# Side-chain changes in a minibinder against a DUF403 domain-containing protein

The target is a DUF403 domain-containing protein: MILLNSNAEHIFWLGRYITRTQYLCQCFPFQQDELALEYAKAFCLPAFDASSLNELVLNVNQSASFEQQFMFMKNNIHELRGILSAKGYAELGQLIKLASENPGYICDVVSDCCEIFEAEANDVYLFFKLGQLLEQLDRQLRLKQELIETLNDLNIVIQQLKDIGWYELDDVWIDLKHQPSDQNYYVFSQCIQNMFEVKL

The starting minibinder is: MSSSSSSSSEEYVKEVFGPIPGEMFFGPPQQPPSKEEKREILKEMSDEELDELIEEFKEAIKEADNEKFRMILKKKLEFVEKVKEEKQ

The predicted pose of the binder on its target:
Amino acid sequence: MILLNSNAEHIFWLGRYITRTQYLCQCFPFQQDELALEYAKAFCLPAFDASSLNELVLNVNQSASFEQQFMFMKNNIHELRGILSAKGYAELGQLIKLASENPGYICDVVSDCCEIFEAEANDVYLFFKLGQLLEQLDRQLRLKQELIETLNDLNIVIQQLKDIGWYELDDVWIDLKHQPSDQNYYVFSQCIQNMFEVKL
Amino acid sequence: MSSSSSSSSEEYVKEVFGPIPGEMFFGPPQQPPSKEEKREILKEMSDEELDELIEEFKEAIKEADNEKFRMILKKKLEFVEKVKEEKQ
Repeated sequence: MILLNSNAEHIFWLGRYITRTQYLCQCFPFQQDELALEYAKAFCLPAFDASSLNELVLNVNQSASFEQQFMFMKNNIHELRGILSAKGYAELGQLIKLASENPGYICDVVSDCCEIFEAEANDVYLFFKLGQLLEQLDRQLRLKQELIETLNDLNIVIQQLKDIGWYELDDVWIDLKHQPSDQNYYVFSQCIQNMFEVKL
Repeated sequence: MSSSSSSSSEEYVKEVFGPIPGEMFFGPPQQPPSKEEKREILKEMSDEELDELIEEFKEAIKEADNEKFRMILKKKLEFVEKVKEEKQ
């Protein structure tokens, strides 16, 4: 199946938000002030210790909170009716309803959402995976973590996207793979977004 | 609690519309707004803010050493300039 650019964008950003929320779920509650400060600085969040960061991520008025990240996931899922399999969309709908009724389930729900996308059509899976891996790379660059496994996985996804007709990332991907600087990452991420906006 | 949205909105605008200066990362990445929403955001900016944004794009275009990124910046600059003309 050939995805429209707007649908690919929604799938990509869903992969990003799910991956970000999964990491936050693994860290929450933050218990070490120095690690919380490092995280807050890396993501430009107005928090200075574990207590303030935990309050921030539970505050529904903060864009970085669990509830707002979950709302961003819901908005993208709603755009994918008729694009996902009927089974996949129905299962996502049930998971989204559960977490909407009780935010305490958000972390369980996002874990289950990832498995649903592994069963979808190849182009859906590839854009979801691209979003997951780009989010992971963003975090690893900010936190100065190891990149090599993420870059290897991205290389596979980029080649598979190329094989199904999504060519526009080759030049910027080569630059990022060989020199994974903040600038090359930013250029690559901007080229992905432009790819969604240029068709038609 | 409601006042936090103003600071987040300014960082969001900079992340979506700004060039790549020395600070590449802001808050967590956000899905960019629709083209219509981008127009509304730019229309709410003052002429001085728009002129500063335009100069930042021009400087970033001069400094870009990646041709594909330079073309992205040029398209963003053209969009901002078009919205500024529409305000007048």

All structures here are predictions, and every binding outcome is computed from their interfaces rather than measured.

## The second helix and the face around target Y186

The mutant F25M/F26L/G27Q/P29S is worth a look, because it leaves predicted binding about where it was. In the binder's second helix, F25 lies against target D138, L141, R142, D182 and Y185, whereas methionine keeps only R142. Binder S29 loses proline's packing but retains the backbone hydrogen bond to target R20. Binder Q27 trades glycine's bond to target R142 for contact with C44, perhaps offsetting these losses. The starting design remains the incumbent, the best so far.

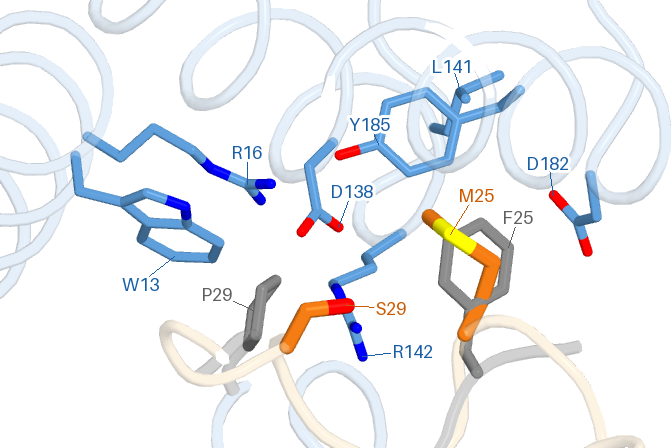
F25M and P29S, with old side chains gray, new ones orange, and target residues including W13, R142 and Y185 blue. Dashes in these pictures mark polar contacts in a single prediction; the text goes by what most predictions agree on, which may be fewer bonds.

The binder next receives M24Y, K38R and F69V, and the predicted outcome is an improvement. Binder Y24 keeps methionine's contacts with target D182, Q183 and Y186, while R38, in the third helix, preserves the salt bridge to target E197. In the fifth helix, V69 meets target Q183 and Y186, giving up V187 and Q190. Binder P21 now reaches target Y186, suggesting that the smaller valine allows a closer fit, although no edit is isolated. This mutant becomes the incumbent.

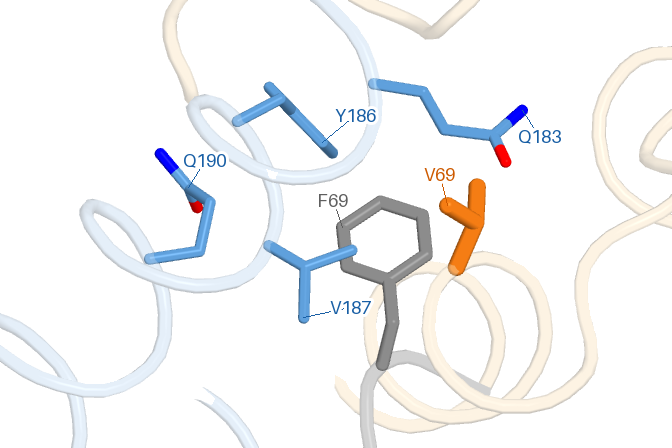
F69V beside target Q183, Y186, V187 and Q190.

## The central loop and its flanking helices

Q31I, V69K and I72H are evaluated together, and the prediction is strongly unfavorable. In the binder's central loop, Q31 had rested against target W13 and Y17 and hydrogen-bonded to N76, a bond that isoleucine's side chain cannot make. The other edits bring polar groups to a largely hydrophobic patch around target Y186. Either change could be costly, but the mutant cannot be placed reliably on the target, so its contacts are unknown.

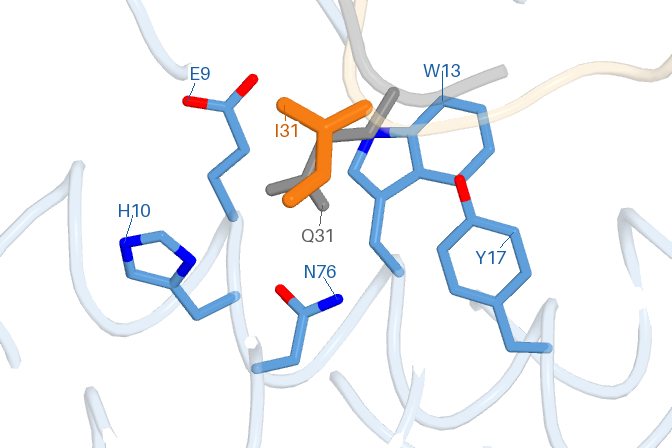
Q31I near target W13, Y17 and N76.

Relative to the incumbent, F25R/D65M/V69Q/I72V greatly weakens the modelled association. Binder R25 forms a salt bridge with target D182, but gives up aromatic packing and sits near the like charge of target R142. Binder M65 replaces a hydrogen bond to target Q183 with simple packing, while Q69 and V72 leave target Y186, touching only V187 and C191, respectively. Repulsion and lost packing plausibly outweigh the new bridge.

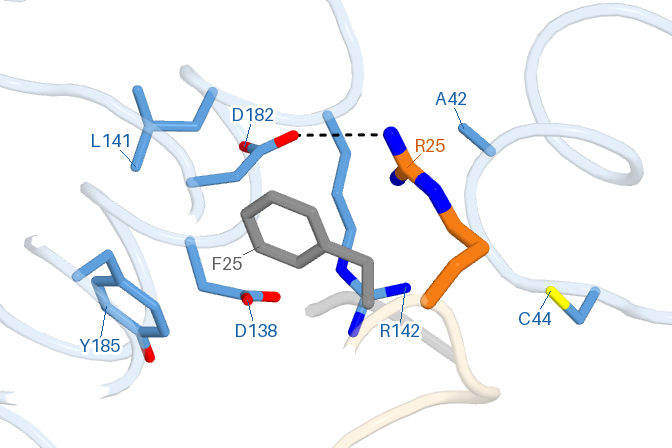
F25R among target D138, R142, D182 and Y185.

Following F25R, P32L, R38M and K76F, the complex is predicted to be far less stable. No dependable arrangement emerges, leaving only the incumbent's contacts as a guide. Methionine cannot maintain the salt bridge to target E197, nor phenylalanine the hydrogen bond to target Q190. The binder also loses the proline that lay against target W13 and Q193, and again carries arginine at position 25.

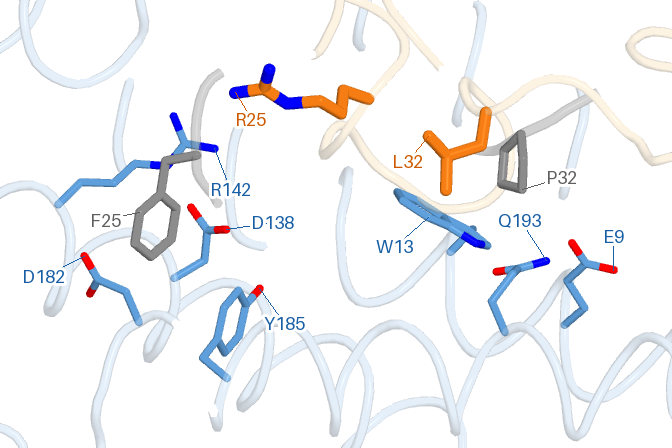
F25R and P32L, with the mutant laid onto the incumbent's pose, near target W13, R142, D182 and Q193.

In the P32Y/R38Y mutant, the computed interaction is greatly weakened. Binder Y32 keeps target W13 but leaves Q193 for E9 and H10, with its backbone bonding to target Y17. Binder Y38 finds no lasting partner to replace target E197. The binder shifts, and its F25 parts from target R142 and Y185, suggesting that the original proline, the salt bridge or both help to position it.

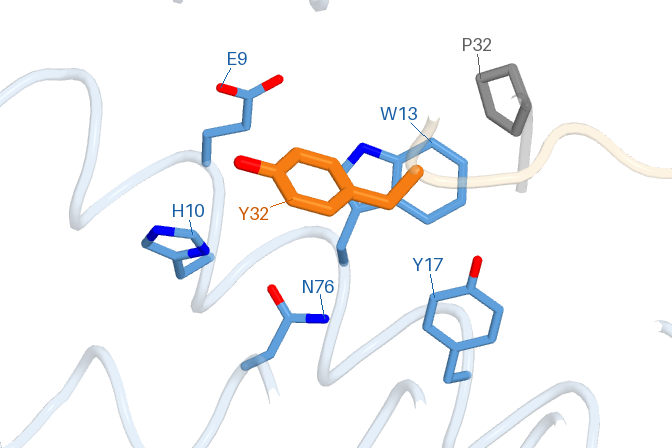
P32Y near target E9, H10, W13 and Y17, with the old binder laid onto the new pose.

P19E/Q31Y/D65W merits attention, because it severely impairs predicted binding. Binder P19 only grazed target Y186, but Q31 and D65 made hydrogen bonds to target N76 and Q183, respectively. Bulky aromatic rings may fit these polar loop sites poorly, though there is no trustworthy model of the complex to confirm it.

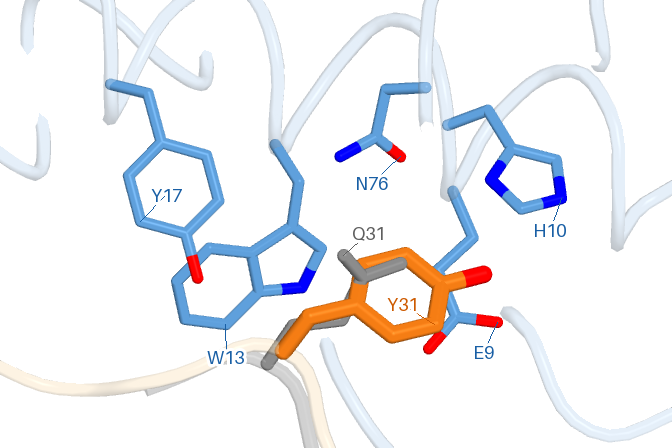
Q31Y beside target W13, Y17 and N76.

## The surfaces around target D182, D175 and W13

The edits M1F, Y24E, F26L and L73R are made, and the predicted outcome is essentially no change. Binder E24 retains target Y186 but loses D182 and Q183. Binder L26 keeps the backbone bond to target R142, which needs no particular side chain, and adds contact with C44. Binder F1 and R73 make no sustained contact. Tyrosine at position 24 thus seems dispensable in this combination, and the incumbent stands.

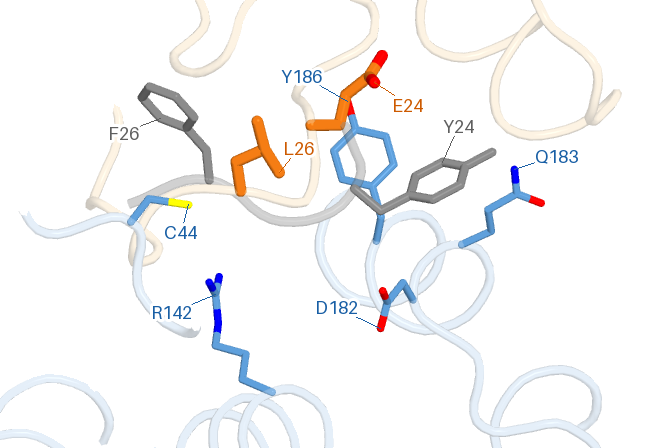
F26L and Y24E with target C44, R142, D182, Q183 and Y186.

P21E, P32L and K68E are assessed together, and the computed verdict is strongly unfavorable. Binder K68, in the fifth helix, had formed a salt bridge with target D175; glutamate puts a negative charge beside that acid and is probably repelled. Binder L32 also loses target W13 and Q193, and E21 merely brushes target Q183 and Y186, so the charge reversal cannot take all the blame.

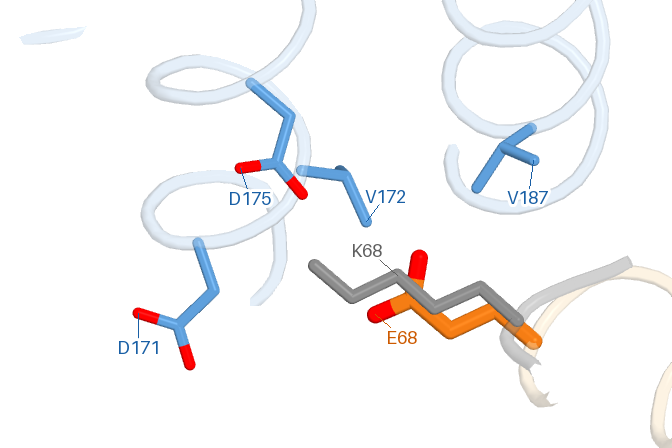
K68E beside target D171, V172, D175 and V187.

Compared with the incumbent, Y24S/Q30D/N66T/K68E weakens the predicted association. Binder D30 keeps the hydrogen bond to target Y17 and gains a salt bridge with R20. However, the small S24 loses tyrosine's packing, T66 drops a hydrogen bond to target Q183, and E68 again faces target D175. The new bridge apparently cannot cover these combined costs.

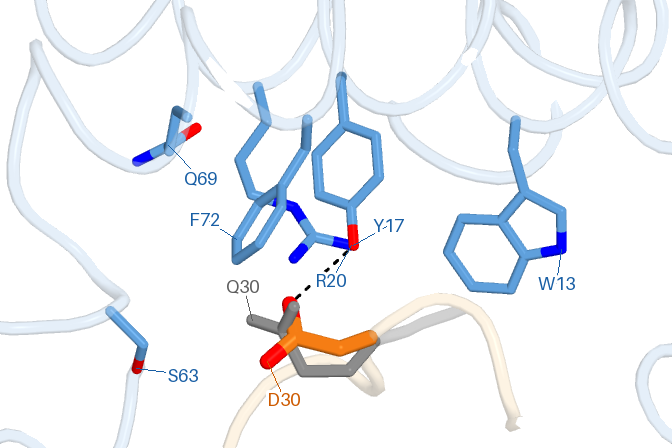
Q30D near target W13, Y17 and R20.

After P29V, P32R and K68A, the complex is expected to be much less stable. Both binder prolines had touched target W13, and replacing them may loosen the backbone over that ring. Alanine, meanwhile, cannot pair with target D175. These explanations are tentative, since the mutant's position on the target is unresolved.

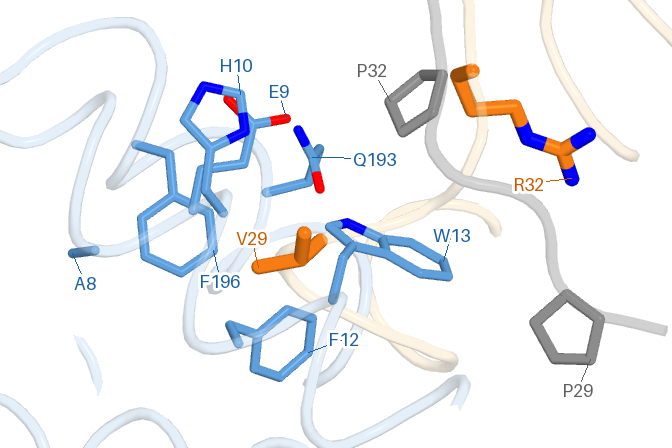
P29V and P32R, with the mutant laid onto the incumbent's pose, near target E9, W13 and Q193.

In the M1L/Y24M/E37K/V69F mutant, the modelled interaction is weakened. Binder positions 1 and 37 have no steady partner before or after, and M24 meets the same target residues as tyrosine. Binder F69 adds target V187, but K68 loses that residue and P21 loses target Y186. Reverting positions 24 and 69 while keeping R38 suggests that this pair contributed to the earlier gain, possibly because phenylalanine crowds its neighbours.

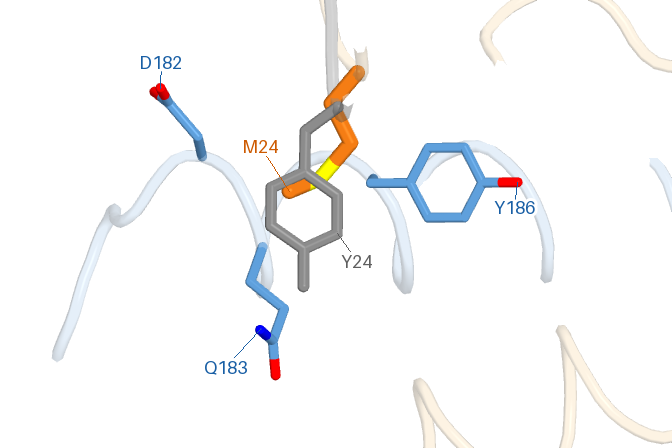
Y24M against target D182, Q183 and Y186.

## The segment facing target R20 and R142

S7P/P29A/Q30I/S34P deserves a look, because it improves predicted binding. Binder A29 keeps target W13 and the backbone bond to R20, while releasing R16 and D138. Binder I30 loses the hydrogen bond to target Y17, and K76 gains one to target Y186. The contacts do not readily explain the gain; the new prolines make no lasting contact but might stiffen their loops. All four edits pass into the new incumbent.

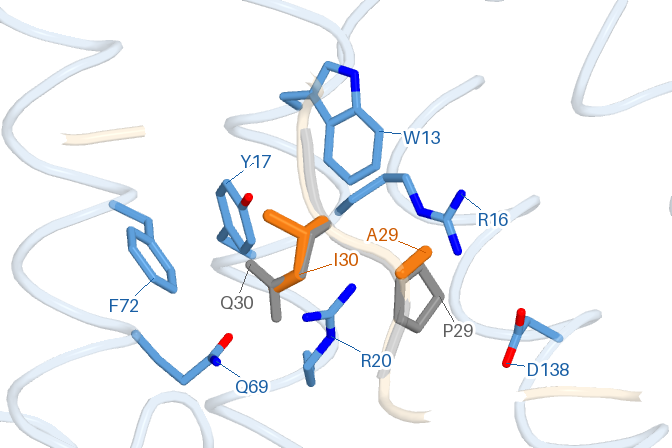
P29A and Q30I with target W13, R16, Y17, R20 and D138.

The binder then takes F25M, D65S, V69F and L73F, and the predicted outcome is a steep decline. Binder M25 abandons target L141, R142, D182 and Y185 and only skims C44, while S65 preserves the bond to target Q183. Both new phenylalanines lie against target Y186, apparently displacing binder I72 and K76 from it. Since F25M was tolerated in an earlier combination, crowding along the fifth helix is a plausible contributor.

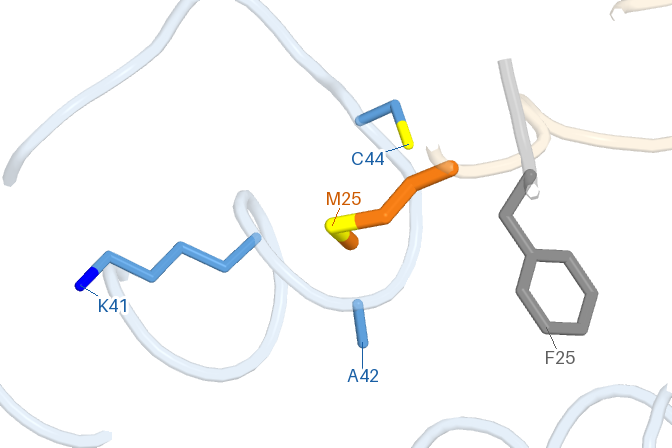
F25M near target K41, A42 and C44, with the old binder laid onto the new pose.

F26H and A29L are evaluated as a pair, and the prediction is neutral. Binder H26 rests against target R142 in place of the earlier backbone bond. Binder L29 leaves target W13 for R20 and R142, still bonding to R20 through its backbone. The binder shifts and sheds some packing elsewhere, which suggests that this segment can exchange contacts at little cost. Neither edit is kept.

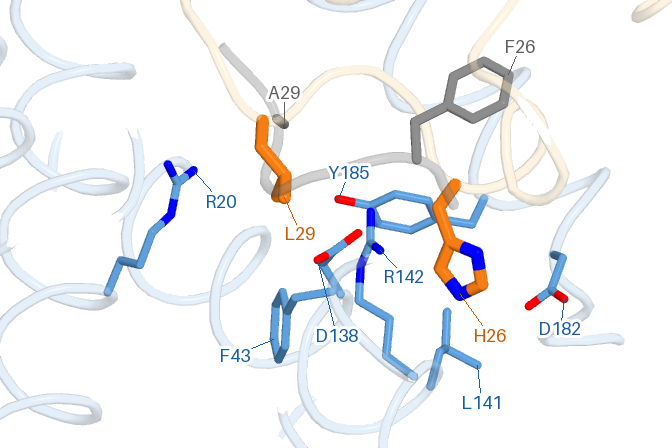
A29L and F26H near target R20, F43 and R142.

Against the incumbent, P28I/Q31L/V69L sharply weakens the computed association. Binder I28 loses proline's contacts with target R20 and F43, and L31 gives up target W13 along with the hydrogen bonds to Y17 and N76. Binder L69 spreads from target Y186 onto Q183 and V187 as the binder moves. That broader contact seems unable to make up for the losses around the central loop.

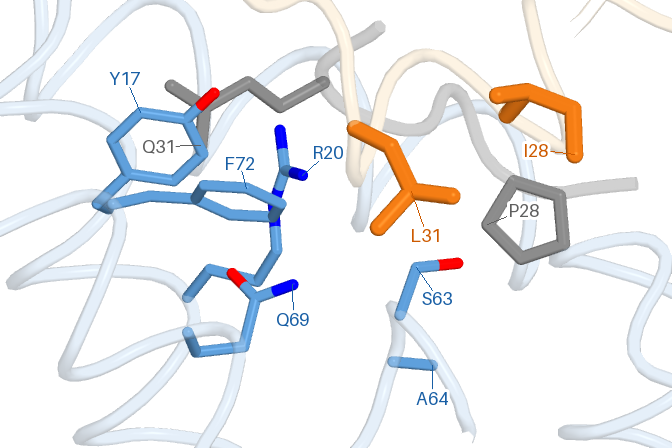
Q31L and P28I near target Y17, R20 and S63, with the old binder laid onto the new pose.

Following P21A and G27A, the complex is predicted to be more stable. Neither alanine offers much directly: A21 loses target Y186, and A27 exchanges a backbone bond to target R142 for glancing contact with Y186 and Q190. The binder settles differently, its E23 hydrogen-bonding to target Y186 and its S9 to the backbone of target C44. Alanine suits a helix better than proline or glycine does, so the gain may come from reshaping the second helix. Both edits are retained.

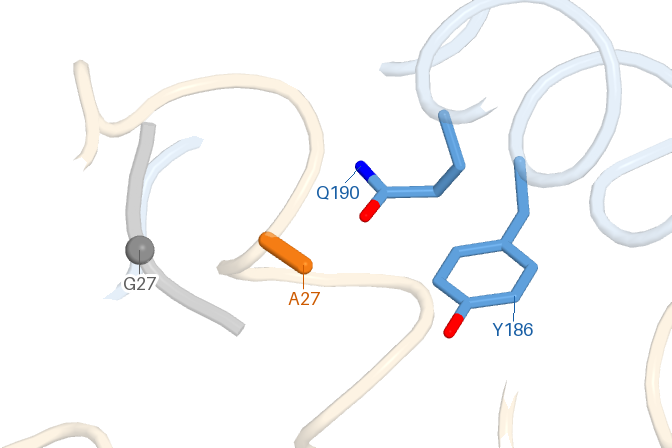
G27A near target Y186 and Q190, with the old binder laid onto the new pose.

## The interface as a whole

The best design carries S7P, P21A, M24Y, G27A, P29A, Q30I, S34P, K38R and F69V, and is predicted to bind far better than the start, with a confidently modelled interface.

Its sequence is: MSSSSSPSSEEYVKEVFGPIAGEYFFAPAIQPPPKEERREILKEMSDEELDELIEEFKEAIKEADNEKVRMILKKKLEFVEKVKEEKQ

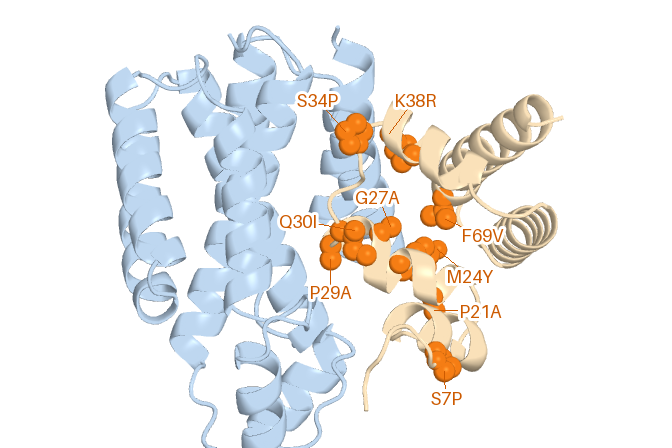
The final complex, with the target pale blue, the binder pale orange and side chains that differ from the start as orange spheres.

The predictions favor a binder loop with glutamine at 31 and proline at 32, covering target W13 and Y17 and hydrogen-bonding to N76. They favor positive charges at binder 38 and 68, opposite target E197 and D175. Around target Y186, they prefer compact aliphatic residues at binder 69 and 72, supported by Y24 and by hydrogen bonds from E23 and K76.

The second helix is more adaptable. It accepts alanine at 21, 27 and 29, with F25 finally against target F43 and C44, and P28 against target Y185, Y186 and S189.

The predictions disfavor replacing binder Q31 or P32, arginine at 25, glutamate at 68, and larger or polar residues in place of V69. Because every mutant combines edits, each of these preferences remains an inference from the combinations tried.